Engineer: The site on elongation factor 1-beta from Thermococcus kodakarensis is mostly beta strand, with greasy side chains lying among charged ones. How does a nanobody cover the grease while accommodating the charges?
The target: MSDYNLVGVIKVMPTDPDVNLDELEEKLKAVIPEKYGLAKVEREPIAFGLVALKFYVLGRDEEGYSFDEVADIFRQVENVESAEVETVSRI
The starting nanobody: QVQLVESGGGLVQAGDSLRLSCAASGRTDSVLLMGWFRQAPGKERERVASIFLYPGKTDYADSVKGRFTISRDNAKRTLYLQMNTLKPEDTAVYYCAAFEVGVGYYWGQGTQVTVSS

Computed backbone of the complex, before any changes:
């Protein structure tokens, strides 16, 4: 069983303030490859009613894990304006 | 910043149980994970058990699986370690730890657990 030793925070910006955040969050959870974990999702108000979703994705410091891979997958989802790895921390 | 205070350590005999407590205070809203570590004299500090505060997933070192249980009470901001079937090799100072992304670990002062045969 995989013991995760890295957390990557992926910040997702919706395309506009009217995007249904509950639905977007569920779609994004569903596309995370199974080998990664998810510790939490946090909502961060930005401006003008726009709210970012911050995904705390768990991985390992080894070949086959890349938080940029997960960010790339998130960018393909409808209503995502951007997805960027904001922080990587070793657990 | 986060302050952690451990309690519940002591001297017990092999086979006994102990329950450690860790009171957390300060700015805990950014803490992602809490855990218990231990350090015997002359040895490196090792992870014993950890828990992600949301959704509560736990993990244990192989040496304590089935004997130790980590849990938390979010309302009281308290982390627990139930230690059953204690062995002399469990003797160590036990530290409560909290992990914040981008910062790293906060540590308590530790509580001594001594298990005599």
């Amino acid at each position: 069983m995989s013991d995760y030793n890295l957390v990557g925070v992926i910040k997702v910006m919706p395309t506009d303030p009217d995007v249904n955040l509950d639905e977007l969050e569920e779609k994004l959870k569903a596309v995370i490859p199974e080998k990664y974990g998810l510790a939490k999702v946090e909502r961060e108000p930005i401006a003008f009613g726009l709210v970012a979703l911050k995904f705390y994705v768990l991985g390992r410091d080894e070949e086959g894990y890349s938080f940029d891979e997960v960010a790339d997958i998130f960018r393909q989802v409808e209503n995502v304006e951007s997805a960027e790895v904001e922080t990587v921390s070793r657990i | 910043q986060v302050q952690l205070v451990e309690s519940g350590g002591g001297l017990v005999q092999a086979g006994d149980s102990l329950r450690l407590s860790c009171a957390a205070s300060g700015r805990t809203d950014s803490v992602l994970l809490m855990g218990w570590f231990r350090q015997a004299p002359g040895k490196e500090r090792e992870r014993v058990a950890s828990i992600f505060l949301y959704p509560g997933k736990t993990d244990y070192a192989d040496s304590v699986k089935g004997r130790f249980t980590i849990s938390r009470d979010n309302a009281k901001r308290t982390l627990y370690l139930q230690m059953n079937t204690l062995k002399p090799e469990d003797t160590a100072v036990y530290y409560c730890a909290a992990f914040e992304v981008g910062v790293g670990y906060y540590w308590g002062q530790g509580t001594q657990v001594t298990v005599s045969s």

Analyst: Every structure and change in binding here is computed, not measured. Numbering is sequential, not by an antibody scheme. The binder's Leu32 in CDR1, Phe52 in CDR2, and Phe99 and Val101 in CDR3 cover a patch that includes target Val7, Ala39, Tyr56, Leu58 and Ile91. This design is our first reference.

Engineer: Sort Val101→Ile: stronger binder, weaker binder or no change?

Analyst: Much weaker, as predicted. The valine rests against target Val7, Tyr56 and Thr87, whereas the variant finds no reliable pose. There may be no room for another carbon.

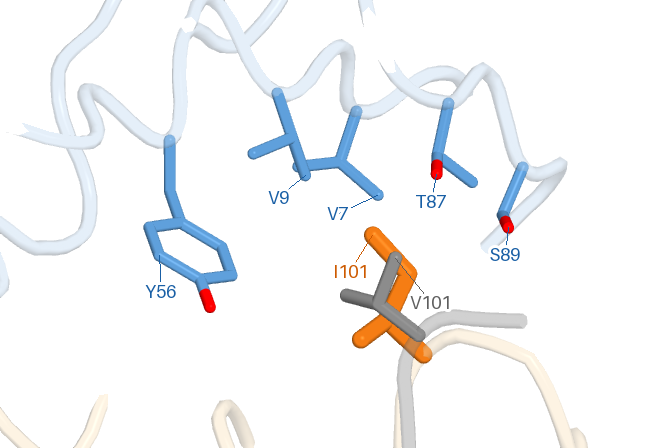
Val101→Ile near target Val7, Tyr56 and Thr87, with the old side chain gray, the new one orange and target residues blue. These views use one predicted model apiece and draw its polar contacts as dashes; the text goes by what most predictions agree on, which may be fewer bonds.

Engineer: Does Gly102→Asp in CDR3 make a better or worse binder?

Analyst: A worse one, in the model. Glycine's backbone hydrogen-bonds to target Ser89; aspartate loses that bond and only grazes target Thr87. Glycine's flexibility probably lets the loop reach the strand.

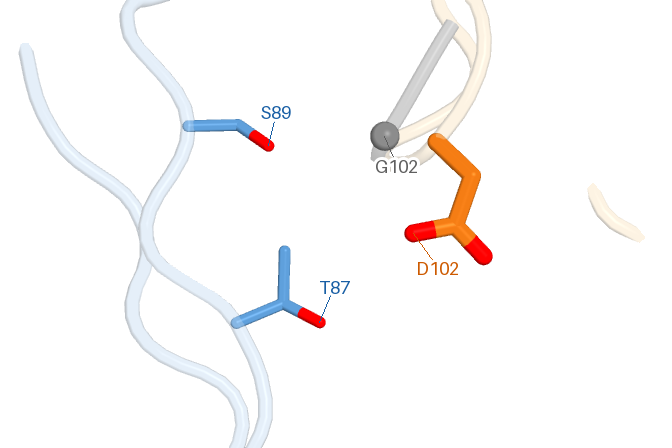
Gly102→Asp beside target Thr87 and Ser89.

Engineer: With Phe52→His, Tyr54→Ser and Asp59→Glu in CDR2, does it attach better?

Analyst: No, it is predicted to attach far less well, with no dependable pose. Phe52 covers target Ala39, Leu58 and Ile91, which may suit polar histidine poorly, and glutamate keeps a negative charge that sits near target Asp3 in the reference. No single change can be blamed.

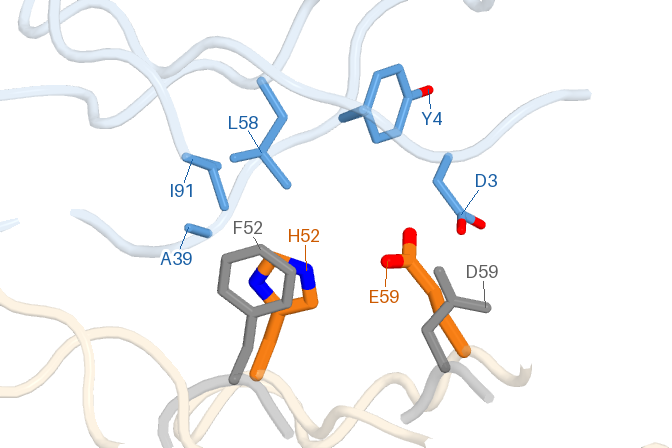
Phe52→His and Asp59→Glu with target Asp3, Ala39, Leu58 and Ile91.

Engineer: Is binding impaired by Leu33→Ile in CDR1?

Analyst: Yes, predicted binding is impaired. Isoleucine presses against target Ile91, which leucine only brushes, but the binder's Phe52 loses its own contact there. One contact seems to displace another.

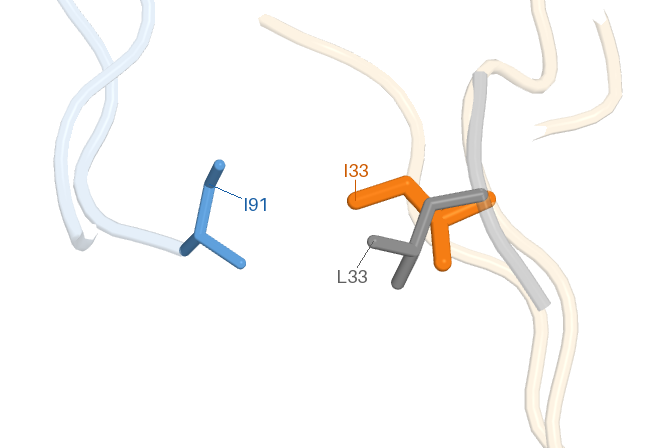
Leu33→Ile beside target Ile91.

Engineer: Is Tyr54→Arg likely to make it stickier?

Analyst: No, it is expected to be far less sticky. Tyrosine skims target Ala39 and Lys40; with arginine, no convincing pose emerges. A positive charge beside that lysine is plausibly unwelcome.

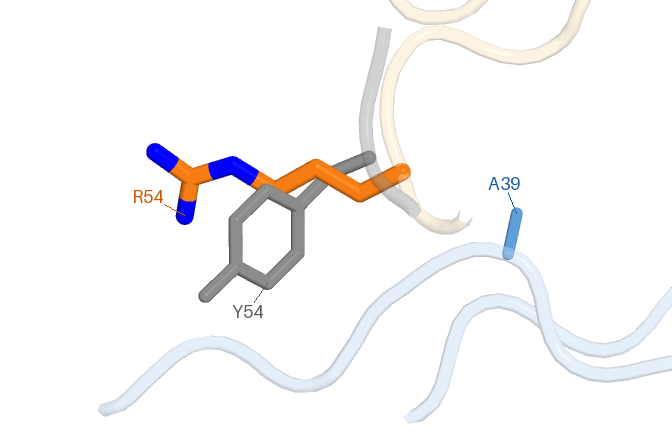
Tyr54→Arg near target Ala39.

Engineer: How would you sort Phe52→Tyr, Tyr54→Trp and Lys57→Arg together?

Analyst: As a predicted stronger binder, and the new reference. Tyr52 keeps phenylalanine's contacts, Trp54 lies against target Lys40, and Arg57 reaches target Tyr4, where lysine has no steady partner. The binder's Pro55 and Asp59 also settle against target Ala39 and Asp3, respectively. A broad ring suits lysine's hydrocarbon stem, but the three changes share the credit.

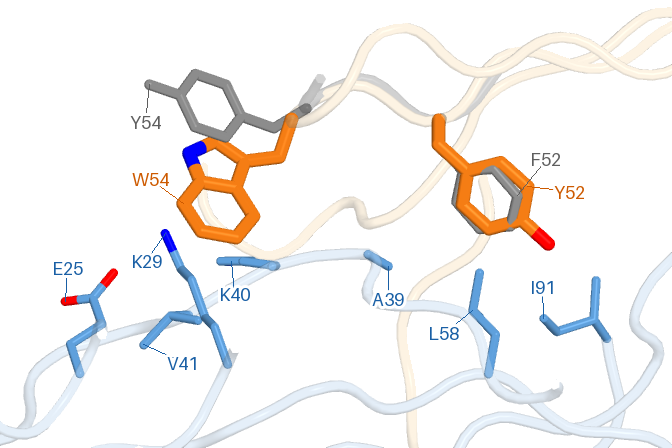
Phe52→Tyr and Tyr54→Trp with target Ala39, Lys40, Leu58 and Ile91.

Engineer: Better or worse with Asp59→Ala, Phe99→Ile and Tyr105→Ser?

Analyst: Far worse by prediction, without a trustworthy pose. Alanine removes the like charge near target Asp3, but CDR3 gives up two rings: Phe99 on target Arg90 and Ile91, and Tyr105 on that same isoleucine. Their loss may outweigh any relief.

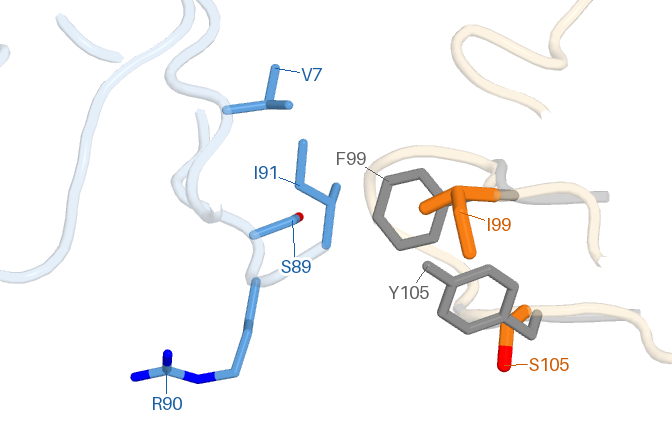
Phe99→Ile and Tyr105→Ser near target Arg90 and Ile91.

Engineer: Does it attach better after Leu32→Pro, Tyr52→Thr and Tyr105→Phe?

Analyst: No, modelled attachment is far poorer and the pose is uncertain. In the reference, Leu32 spans target Val7, Ala39, Lys40 and Tyr56. Proline constrains the backbone and threonine lacks Tyr52's reach, though the three effects cannot be separated.

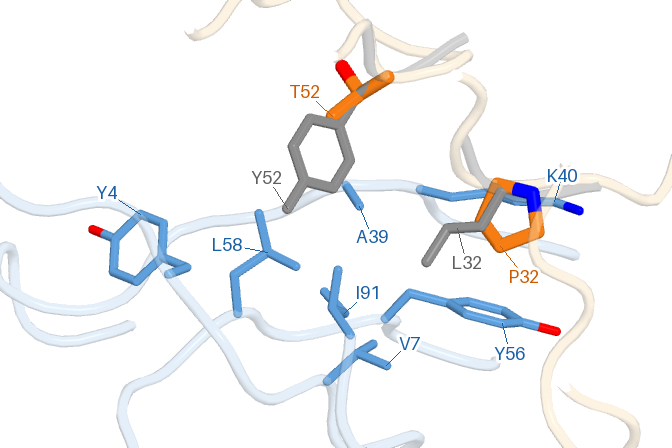
Tyr52→Thr and Leu32→Pro laid onto the earlier pose, with target Val7, Ala39, Tyr56 and Leu58.

Engineer: Does Leu32→Tyr alone impair binding?

Analyst: Yes, severely, according to the prediction. Leucine's packing gives way to no credible pose. A long, rigid ring probably cannot fit between target Val7 and Tyr56.

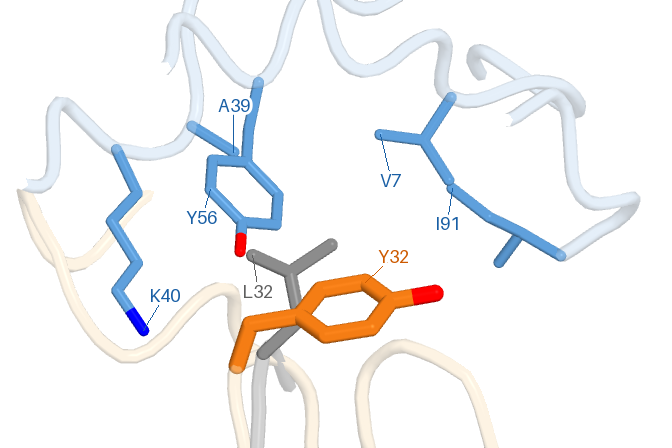
Leu32→Tyr laid onto the earlier pose, with target Val7, Ala39, Lys40 and Tyr56.

Engineer: Would Leu33→Ile make the present reference stickier?

Analyst: No, likely less sticky in the model. Both side chains now pack against target Ile91, yet with isoleucine the binder's Tyr52 loses that contact. This echoes the earlier result and suggests that branching next to the backbone disturbs the neighboring ring.

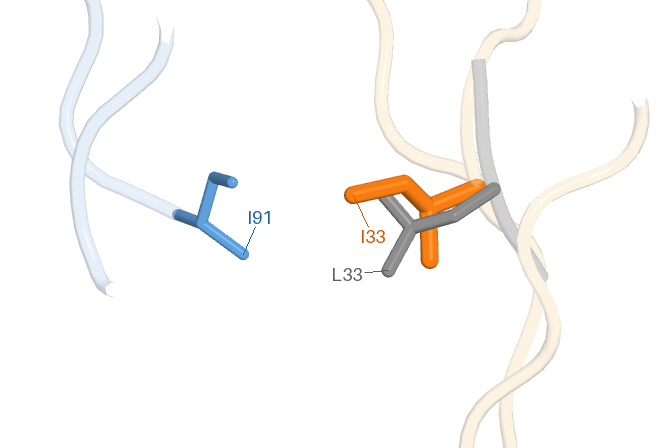
Leu33→Ile next to target Ile91.

Engineer: Pro55→Asn in CDR2: stronger, weaker or no change?

Analyst: Stronger, as computed, so it becomes the reference. Proline leans on target Ala39, while asparagine hydrogen-bonds to the backbone of target Leu38. Proline has no hydrogen to donate, so the gain plausibly comes from satisfying an exposed backbone group.

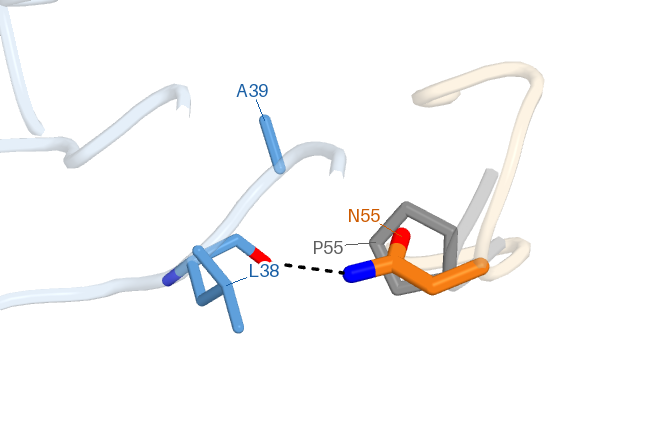
Pro55→Asn beside target Leu38 and Ala39.

Engineer: Do Phe99→Ile, Gly102→Arg and Tyr105→Asn give a better or worse binder?

Analyst: A far worse one is predicted, with no settled pose. Both rings on target Ile91 go, as does the glycine bonded to target Ser89. Arginine also brings positive charge toward target Arg90. Any of these could contribute.

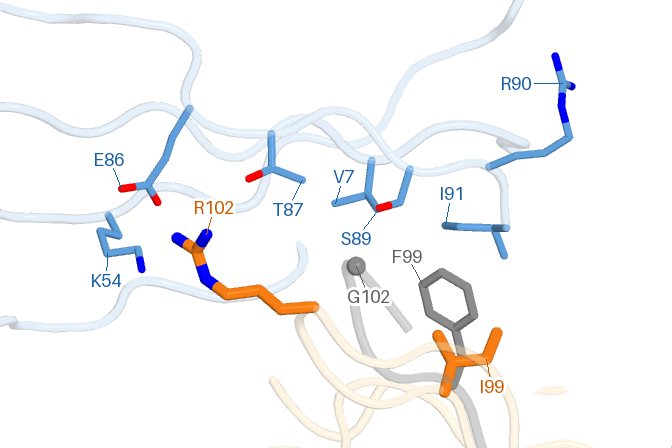
Phe99→Ile and Gly102→Arg laid onto the earlier pose, with target Ser89, Arg90 and Ile91.

Engineer: Does it attach better with just Tyr105→Phe?

Analyst: No, much less well, by prediction. The ring still meets target Ile91, but Phe99 loses target Arg90 and Gly102 loses its bond to target Ser89. The hydroxyl may help shape CDR3, though the contacts do not show how.

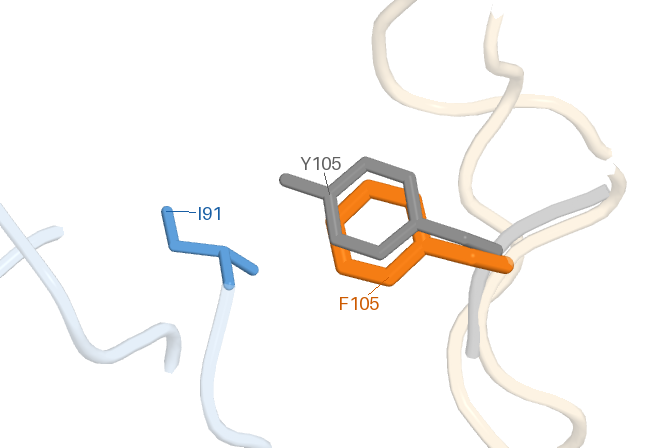
Tyr105→Phe beside target Ile91.

Engineer: Is binding impaired by Leu32→Phe, Leu53→Phe and Val103→Ile?

Analyst: Yes, the predicted loss is large, and no pose is secure. Binder Leu53 and Val103 have no steady target contact, so crowding at position 32 is the natural suspect. That fits the tyrosine result but is not isolated here.

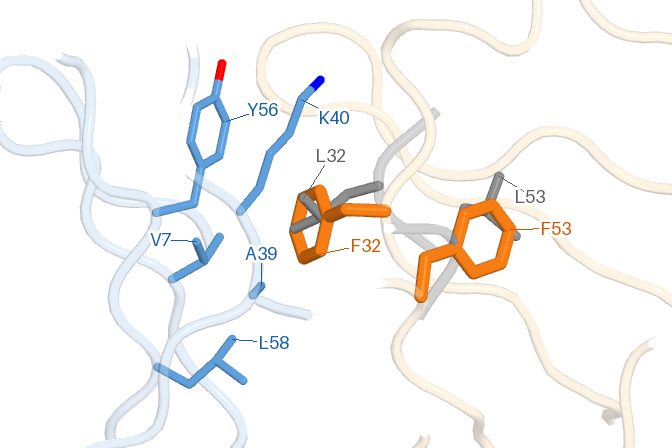
Leu32→Phe and Leu53→Phe with target Val7, Ala39, Tyr56 and Leu58.

Engineer: Are Leu32→Val, Asn55→Leu and Tyr105→Leu likely to make it stickier?

Analyst: No, it is expected to be much less sticky, lacking a reliable pose. Valine may underfill Leu32's place, leucine's side chain cannot bond to target Leu38, and the ring against target Ile91 disappears. Their shares are unknown.

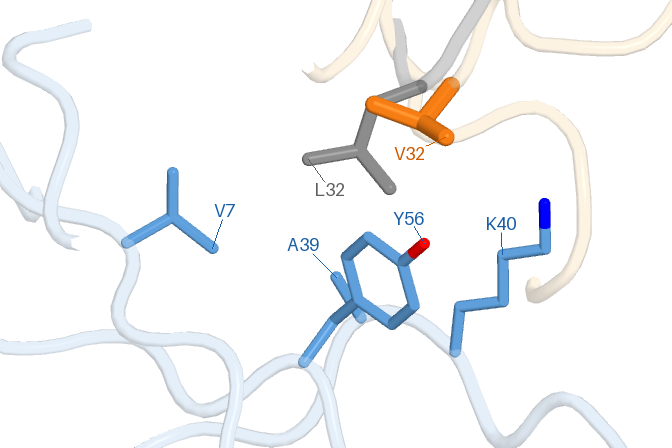
Leu32→Val laid onto the earlier pose, with target Val7, Ala39, Lys40 and Tyr56.

Engineer: Which bin does Tyr52→Asp belong in?

Analyst: Much weaker, in the prediction. Tyrosine covers target Ala39 and Leu58; aspartate holds no steady contact, and the pose shifts. Trp54 leaves target Lys40 for those residues, and binder Asp29 gains a backbone hydrogen bond with the lysine. Meanwhile Leu32 loses target Tyr56 and Leu33 loses target Ile91. A small, charged side chain seems a poor cover for this greasy patch.

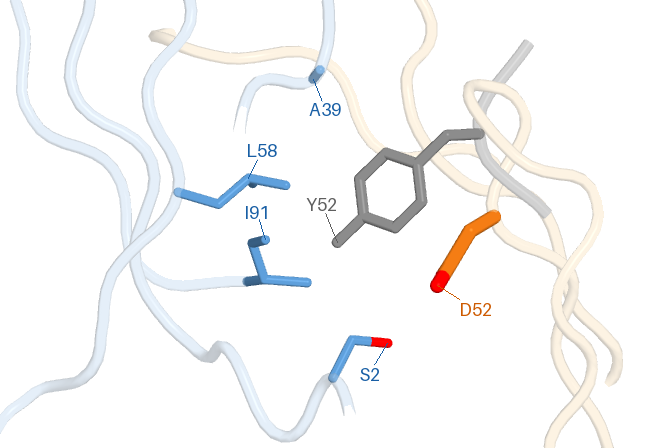
Tyr52→Asp with target Ala39, Leu58 and Ile91.

Engineer: Which design comes out best overall?

Analyst: The one carrying Phe52→Tyr, Tyr54→Trp, Pro55→Asn and Lys57→Arg, all in CDR2. It is predicted to bind far better than the start, with a confidently modelled interface.
Its sequence: QVQLVESGGGLVQAGDSLRLSCAASGRTDSVLLMGWFRQAPGKERERVASIYLWNGRTDYADSVKGRFTISRDNAKRTLYLQMNTLKPEDTAVYYCAAFEVGVGYYWGQGTQVTVSS

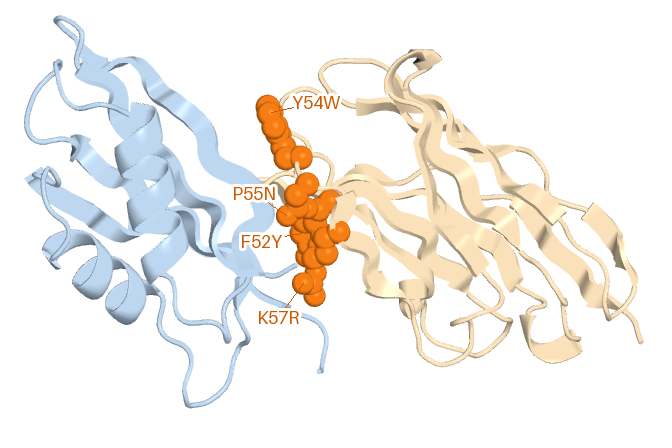
The final complex, with the target pale blue, the binder pale orange and the side chains that differ from the start as orange spheres.

Engineer: So what does this target want from a binder?

Analyst: The predictions favor closely fitted hydrophobic side chains: Leu32 among target Val7, Ala39, Lys40 and Tyr56, Val101 against target Tyr56 and Thr87, and a ring at 52 over target Ala39 and Leu58. Around target Ile91 they favor Leu33, Phe99 and Tyr105 with its hydroxyl, although Phe99 is never changed alone.

They also favor hydrogen bonds from Asn55 to target Leu38's backbone and from Gly102's backbone to target Ser89. Trp54 on target Lys40 and Arg57 on target Tyr4 are supported only as a package with Tyr52. Binder Asp59 remains near target Asp3, and whether relieving that like charge helps is unresolved.

They argue against extra bulk at 32 or 101, isoleucine at 33, aspartate at 52 or 102, and arginine at 54.